How does a binder grip a surface where greasy side chains sit among charges of both signs? That is the problem posed by this largely helical site on the twitching motility protein PilT from Halobacteria. Covering a nonpolar patch here also means approaching acids and bases that need water or a partner.

The target sequence is: MRVVFDANGLMTPSQHNVDVFDEAERLIGGYDAVVPDAVVRELKALADKGDKDAAVGLRFAEERCEVVDTEPTHGDDAVVETAEATEGDSAVVTNDAKLKDRLLERNVPVLYLRQKNRLEAEYP

The starting design, an 87-residue minibinder, is: ESEEERFIRLFRNLFETPDKERFEEHMEEFVEFAEENEELFDRLEDELAEEFGDFLVDFVLDEIFRRRGRRFRRRRRRRRRRRRRRR

Predicted starting complex, target first:
Amino acid sequence: MRVVFDANGLMTPSQHNVDVFDEAERLIGGYDAVVPDAVVRELKALADKGDKDAAVGLRFAEERCEVVDTEPTHGDDAVVETAEATEGDSAVVTNDAKLKDRLLERNVPVLYLRQKNRLEAEYP
Amino acid sequence: ESEEERFIRLFRNLFETPDKERFEEHMEEFVEFAEENEELFDRLEDELAEEFGDFLVDFVLDEIFRRRGRRFRRRRRRRRRRRRRRR
């Protein structure tokens, strides 16, 4: 099973002190962590402007995830493409309500921050 | 600068740059210092977690484990169980 992370998902540990990787394992079991290259570029752009949560998120992306190449240049589109391109089951970690709705419409489970202290899963 | 202040400064330095090569340099420096000062790390763990959050401390412990092996494995498992109990 694969778990795709978007930028705000990777910034969650620094922003809210929640281990999103441990939480994903708790919710869905063993998985391969992936992140689209568009998301890495987004985090780097934010970090270059001084966003410390993005700098930390970029470290998590590069140290804990497999970075995958995607055609879309926007993070949300890249996340959707990555989730749908994966053979077998995939889920997405995101706190973006619009992206979450998009993924659920496409039968992709979403892991999201609940009560600022844990992830919760929503299934299509 | 005290050993305690240096330890906290080295920890903070890990997250100051988006540059991967600088991160690797800072991490190797921190790992060497932490290995030489395990008792200091034990004393400062709660202060680091208060300043940086439990997850960043756990992330750094995981990185030390990956680079230096089994010596830190018990600490990592203890912290994960502690966090799960608080939920």
């Amino acid at each position: 099973m694969r778990v795709v992370f978007d930028a705000n998902g990777l910034m969650t540990p620094s922003q809210h002190n929640v281990d999103v990787f441990d939480e994903a394992e708790r919710l869905i079991g063993g998985y391969d962590a992936v992140v689209p290259d568009a998301v890495v570029r987004e985090l780097k752009a934010l970090a270059d402007k001084g966003d410390k949560d993005a700098a930390v998120g970029l470290r998590f992306a590069e140290e804990r995830c497999e970075v995958v190449d995607t055609e879309p240049t926007h993070g949300d589109d890249a996340v959707v493409e990555t989730a749908e391109a994966t053979e077998g089951d995939s889920a997405v970690v995101t706190n973006d309500a619009k992206l979450k709705d998009r993924l659920l419409e496409r039968n992709v489970p979403v892991l999201y921050l609940r009560q600022k202290n844990r992830l919760e899963a929503e299934y299509p | 600068e005290s050993e305690e202040e240096r330890f906290i400064r080295l920890f903070r330095n890990l997250f100051e740059t988006p540059d991967k090569e600088r991160f690797e340099e800072h991490m190797e420096e921190f790992v060497e210092f932490a290995e030489e000062n395990e008792e200091l790390f034990d004393r400062l763990e709660d202060e680091l977690a208060e300043e940086f959050g439990d997850f960043l401390v756990d992330f750094v412990l995981d990185e030390i484990f990956r680079r230096r092996g089994r010596r830190f494995r018990r600490r990592r498992r203890r912290r994960r169980r502690r966090r799960r109990r608080r939920r």

The binder's fourth helix lies across target Val56 and Phe60, with target Asp19, Arg59, Glu63 and Arg64 nearby. Each round alters the current lead, initially the starting design, and replacements carry forward only when the variant improves on it. Every structure and outcome here is a model's prediction, untested by experiment.

## Round 1

What consequence does Phe15Pro/Arg80Met have for binding to the target?

Prediction: Binding becomes weaker.

Binder Phe15, in the first helix, rests on target Val56, while binder Arg80 has no lasting partner. The variant cannot be placed reliably. Proline removes the ring and can disrupt a helix, making it the likelier, though unproven, cause.

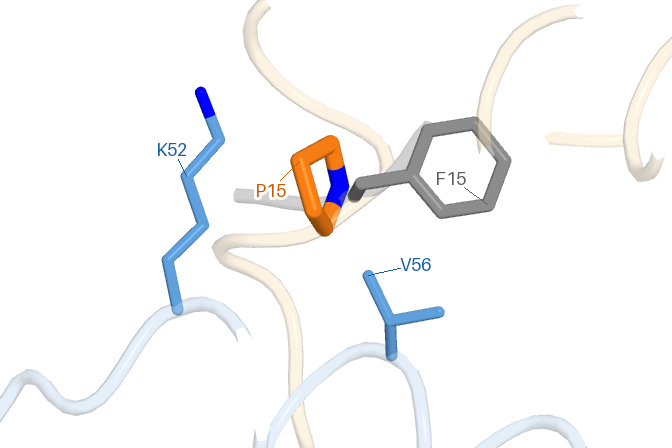
Phe15Pro beside target Lys52 and Val56, with the old side chain gray, the new one orange and target residues blue. Here and below, any dashes link polar atoms that lie close in one sampled model; a bond that most other predictions lack is treated as absent in the text.

## Round 2

Does the Asp19Ser/Gly53Pro/Phe55His variant lose affinity for the target?

Prediction: Yes, affinity is lost.

Binder loop residues Asp19 and Gly53 only graze the target. Binder Phe55, in the fourth helix, contacts target Pro13, Asp19, Phe21 and Phe60, and its backbone hydrogen-bonds to Asn17. No dependable binding arrangement emerges for the variant. Proline may strain the loop, or polar histidine may fit poorly.

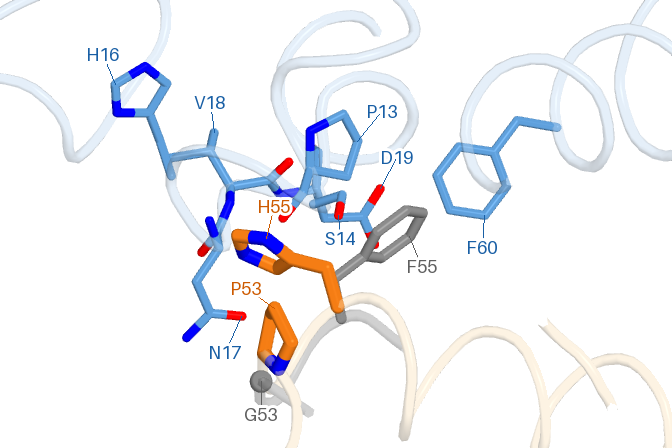
Phe55His and Gly53Pro, laid onto the earlier design's pose, near target Pro13, Asn17, Asp19 and Phe60.

## Round 3

With Val31Ala/Asn37His/Ile64Leu, is binding tightened or loosened?

Prediction: Seemingly neither.

These binder positions, in the second helix, a loop and the fourth helix, hold no steady target contact before or after. A salt bridge appears between binder Glu63 and target Arg64, without evident benefit.

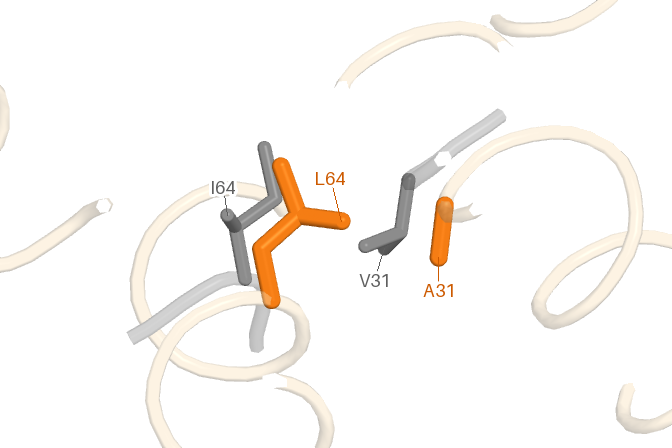
Val31Ala and Ile64Leu, with no target residue close enough to draw.

## Round 4

Does Phe23Lys/Phe55Asn/Phe59Leu make a better or a worse binder?

Prediction: A worse binder.

Three interface rings go at once. Besides Phe55, the binder loses Phe23, which lies against target Arg59 and Glu63, and Phe59, which covers target Phe60, Glu63 and Arg64. The variant's placement becomes uncertain, perhaps because too much nonpolar surface disappears together.

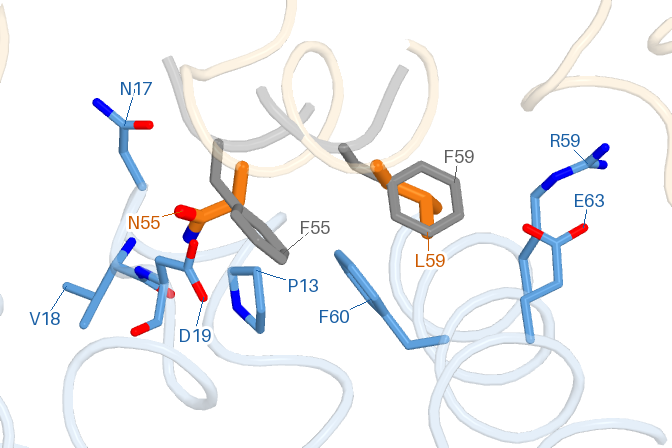
Phe55Asn and Phe59Leu near target Pro13, Asp19, Phe60 and Glu63.

## Round 5

What does Glu36Gly do to binding?

Prediction: Binding is essentially unchanged.

Glycine can destabilize a helix, but this position in the binder's second helix appears to tolerate it. Neither residue engages the target.

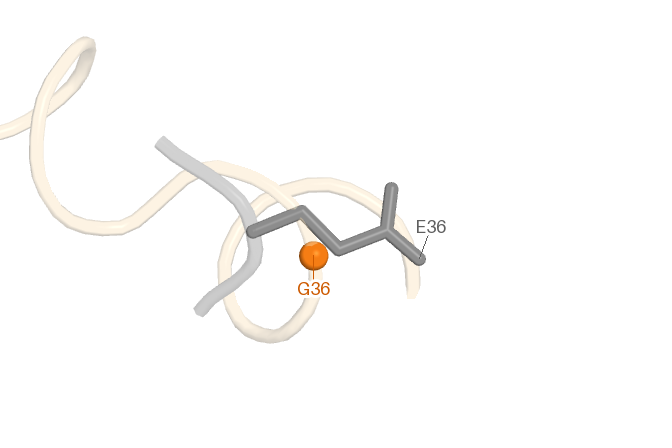
Glu36Gly, with no target residue near enough to show.

## Round 6

Does the Phe55Met/Arg66Asn variant lose affinity?

Prediction: No, affinity is preserved.

Flexible, nonpolar methionine reproduces the contacts of binder Phe55, so a ring seems unnecessary there. Asparagine removes the positive charge of binder Arg66 from beside target Arg64, and binder Arg84 gains a salt bridge to target Asp22. These attractive-looking changes bring no net gain.

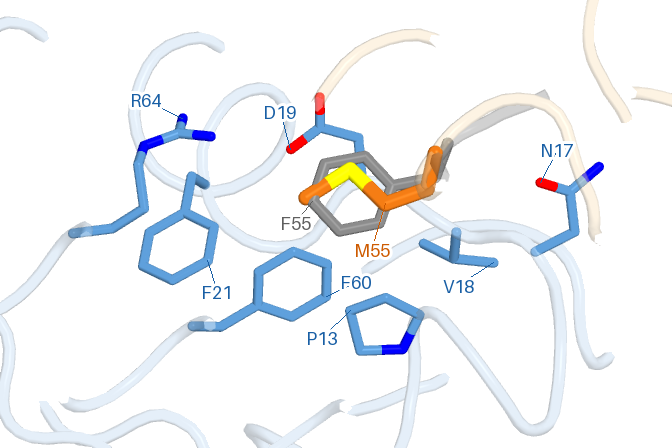
Phe55Met among target Pro13, Asp19, Phe21 and Phe60.

## Round 7

With Arg83Asn, is binding tightened or loosened?

Prediction: Neither, by the look of it.

Binder Arg83 belongs to the arginine-rich end of the fourth helix. In the current lead it has no steady target partner, and asparagine finds none.

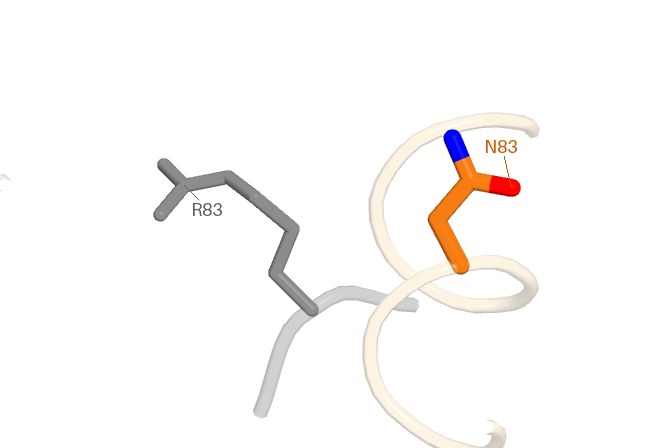
Arg83Asn, with the old binder laid onto the new pose and no target residue in drawing range.

## Round 8

Would you expect Arg84Met to make a better or a worse binder?

Prediction: Neither; it stays comparable.

The neighboring binder arginine also lacks a lasting target contact, as does methionine, so its charge seems dispensable. The starting design is still the current lead.

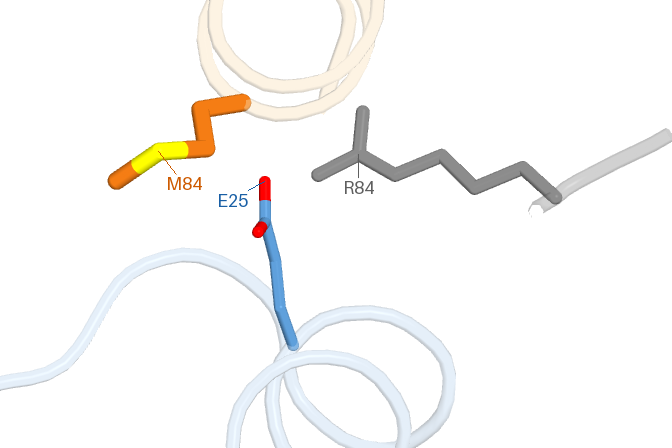
Arg84Met near target Glu25, with the old binder laid onto the new pose.

## Round 9

What consequence does Leu56Thr have for binding?

Prediction: Binding becomes much stronger.

Binder Leu56, in the fourth helix, touches target Val56 and Phe60; threonine keeps only Val56. Binder Phe55 also leaves target Pro13 and Phe60. In exchange, binder Phe15 reaches target Ala55, while target Lys52 gains packing from binder Phe52 and a backbone hydrogen bond with binder Glu51.

The shorter side chain plausibly lets the binder settle into a better overall fit. Thr56 enters the current lead.

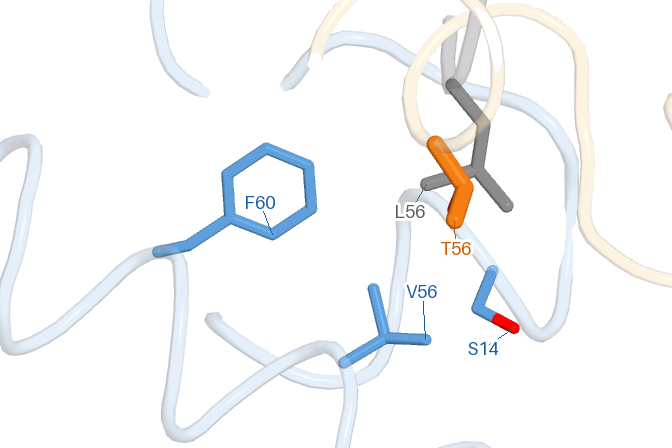
Leu56Thr beside target Ser14, Val56 and Phe60.

## Round 10

Does the Phe55Ser/Asp62Glu variant lose affinity?

Prediction: No, it gains affinity.

Binder Phe55 now lies on target Asn17, Val18 and Asp19, a largely polar stretch. Serine hydrogen-bonds to that Asp19 and touches target Phe60. Binder position 62 has no steady contact with either acid. A small residue at 55 probably suits the shifted interface, though its effect is not isolated. Both replacements carry forward.

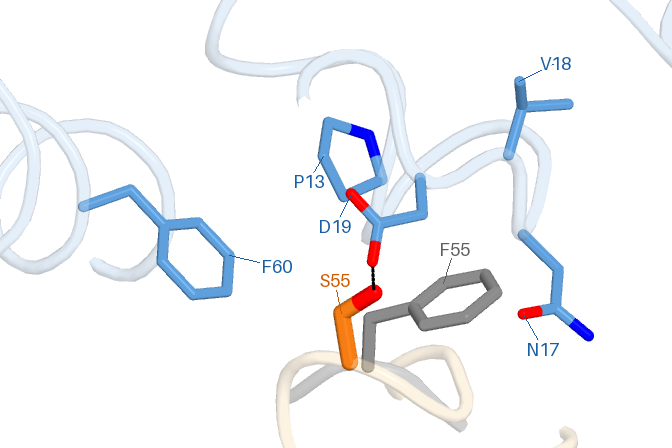
Phe55Ser near target Asn17, Val18, Asp19 and Phe60.

## Round 11

With Phe52Tyr/Phe65Val, is binding tightened or loosened?

Prediction: Tightened, by the look of it.

Tyrosine, in the binder's third helix, lies against target Lys52 as phenylalanine did, and its hydroxyl may suit the polar surroundings. Binder position 65 stays off the interface, while binder Arg83 gains salt bridges to target Asp19 and Asp22. The source of the gain is unclear, and both replacements stay.

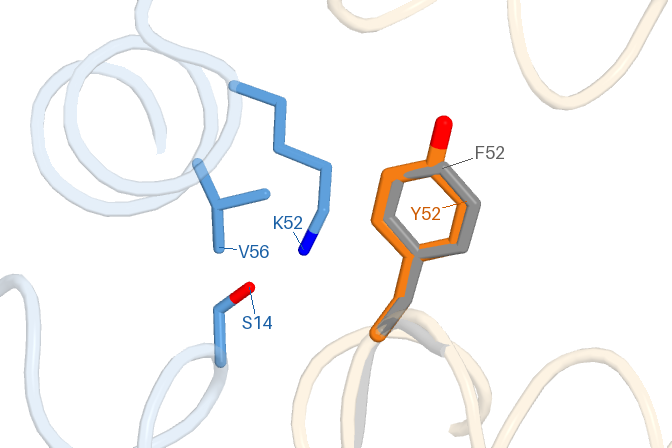
Phe52Tyr beside target Ser14, Lys52 and Val56.

## Round 12

Does Tyr52Phe/Phe59Leu make a better or a worse binder?

Prediction: A much worse binder.

Binder position 52 loses its hydroxyl but still touches target Lys52. Leucine at binder 59 keeps target Phe60 and Glu63 but no longer reaches Arg59, and binder Arg83 loses target Asp22. These modest changes do not fully explain so large a decline.

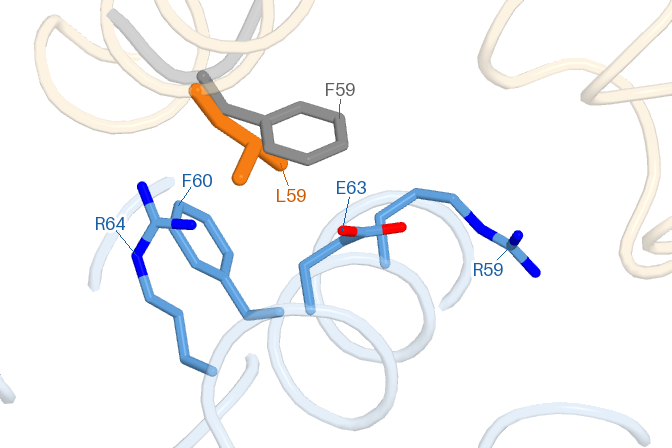
Phe59Leu facing target Arg59, Phe60, Glu63 and Arg64.

## Round 13

What does Thr56Trp/Arg83Ile do to binding?

Prediction: Binding becomes much weaker.

The largest side chain replaces binder Thr56 against target Val56, and isoleucine cannot form binder Arg83's salt bridges. The variant has no trustworthy placement. Crowding at 56 would agree with threonine's advantage over leucine, but the lost charge may also matter.

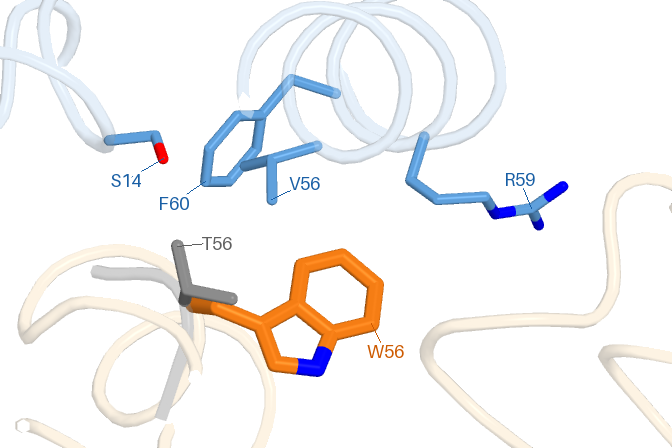
Thr56Trp near target Ser14, Val56, Arg59 and Phe60.

## Round 14

Does the Lys20Ser/Ser55Ala/Arg83Trp variant lose affinity?

Prediction: Yes, a great deal.

Binder Lys20, in the second helix, only brushes the target; serine hydrogen-bonds to target Glu62. Binder Ala55 touches target Pro13 and Asp19 but lacks serine's hydrogen bond, and binder Trp83 trades the salt bridges for packing on that Asp19.

Elsewhere, binder Pro18 leaves target Ala47 and gains a backbone hydrogen bond to Arg59, and binder Glu62 pairs with target Arg64. Perhaps these gains cannot offset leaving target Asp19 without either polar partner.

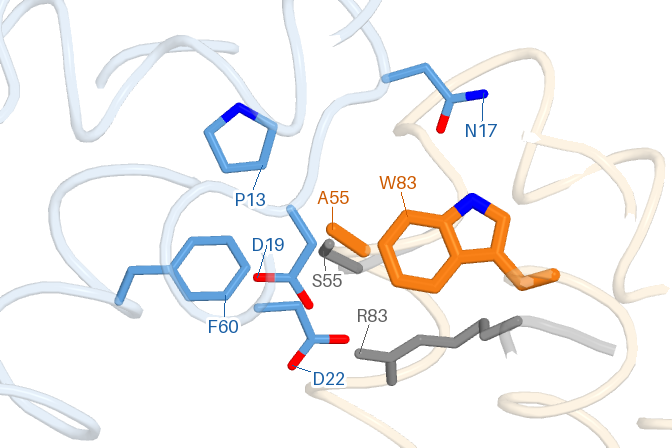
Ser55Ala and Arg83Trp near target Pro13, Asp19, Asp22 and Phe60.

## Round 15

With Ser55Ala/Phe59Leu/Glu63Leu, is binding tightened or loosened?

Prediction: Tightened, it appears.

Binder Glu63 sits near target Glu63, acid against acid; leucine packs there without the repulsion. Binder Leu59 keeps the ring's contacts with target Arg59, Phe60 and Glu63, and binder Ala55 rests on target Asp19. Binder Glu62 pairs with target Arg64, although binder Lys20 approaches the like-charged target Arg59.

Ala55 and Leu59 each appeared in poorer variants, so their value seems to depend on context. Charge relief is a plausible but unproven explanation here. All three join the current lead.

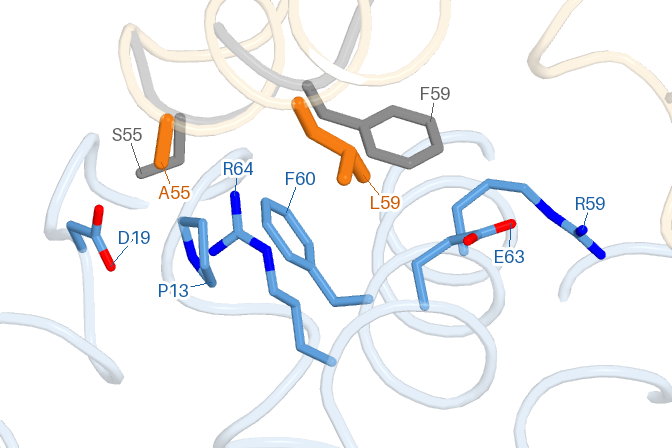
Phe59Leu and Ser55Ala near target Asp19, Arg59, Phe60 and Glu63.

## Round 16

Would you expect Glu16Ser/Glu36Gly/Asn37His to make a better or a worse binder?

Prediction: Neither; it stays comparable.

Binder loop positions 16 and 37 and helical position 36 make no lasting target contact in either version, which probably explains their tolerance.

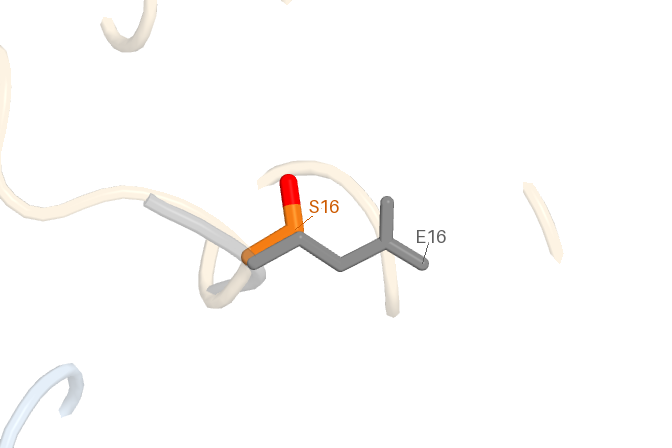
Glu16Ser, with no target residue close enough to draw.

## Round 17

What consequence does Arg68Leu/Arg85Ala have for binding?

Prediction: Essentially none.

Neither position in the binder's fourth helix engages the target, before or after. Binder Lys20 no longer sits close to target Arg59, but that relief brings no clear gain.

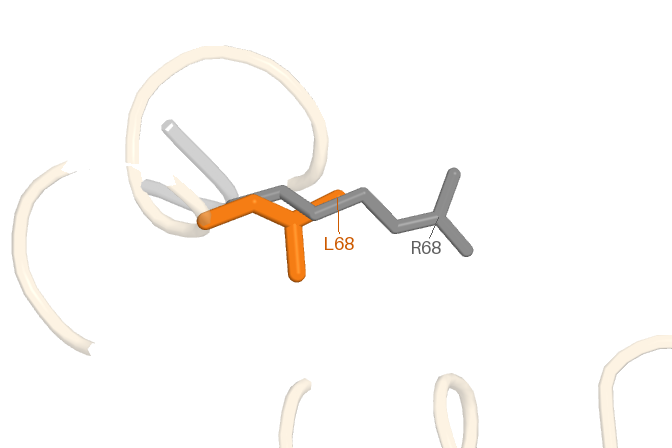
Arg68Leu, with no target residue near enough to show.

## Round 18

Does the Pro18Ala/Glu45Ser variant lose affinity?

Prediction: No, affinity is preserved.

Binder loop residue Pro18 lies against target Lys44, Ala47 and Asp48. Alanine keeps only Lys44 but adds a backbone hydrogen bond to target Arg59, perhaps an even exchange. Binder position 45, in the third helix, stays out of contact.

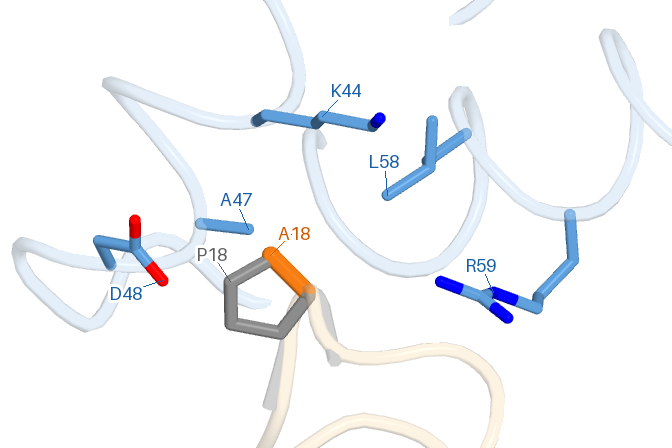
Pro18Ala near target Lys44, Ala47, Asp48 and Arg59.

## What the target wants

The best design comes from round 15 and is predicted to bind far better than the start, with a confidently modelled interface. It carries Phe52Tyr/Phe55Ala/Leu56Thr/Phe59Leu/Asp62Glu/Glu63Leu/Phe65Val.

Its sequence is: ESEEERFIRLFRNLFETPDKERFEEHMEEFVEFAEENEELFDRLEDELAEEYGDATVDLVLELIVRRRGRRFRRRRRRRRRRRRRRR

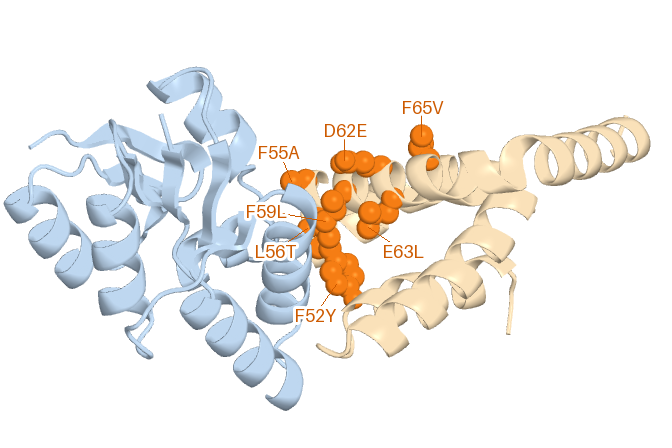
The final complex, with the target pale blue, the binder pale orange and side chains that differ from the start as orange spheres.

The predictions most clearly favor a compact residue at binder 56, threonine against target Val56. With that in place, they favor serine or alanine at binder 55, beside target Asp19. Binder Phe15, Phe23 and Tyr52 supply rings that between them cover target Lys52, Ala55, Val56 and Arg59. Binder Leu59 covers target Phe60, in a combination that also puts uncharged Leu63 against target Glu63.

Around this core, the model pairs binder Lys20 with target Glu62, binder Glu62 with target Arg64, and binder Arg66 with target Glu63, while binder Asp54 hydrogen-bonds to target Asn17.

The predictions argue against bulk at binder 56, proline at 15 or 53, stripping several interface rings at once, and removing Arg83 when it pairs with target acids. Most of these warnings rest on combined replacements, so treat them as tentative. Changing only positions away from the interface offers little predicted benefit.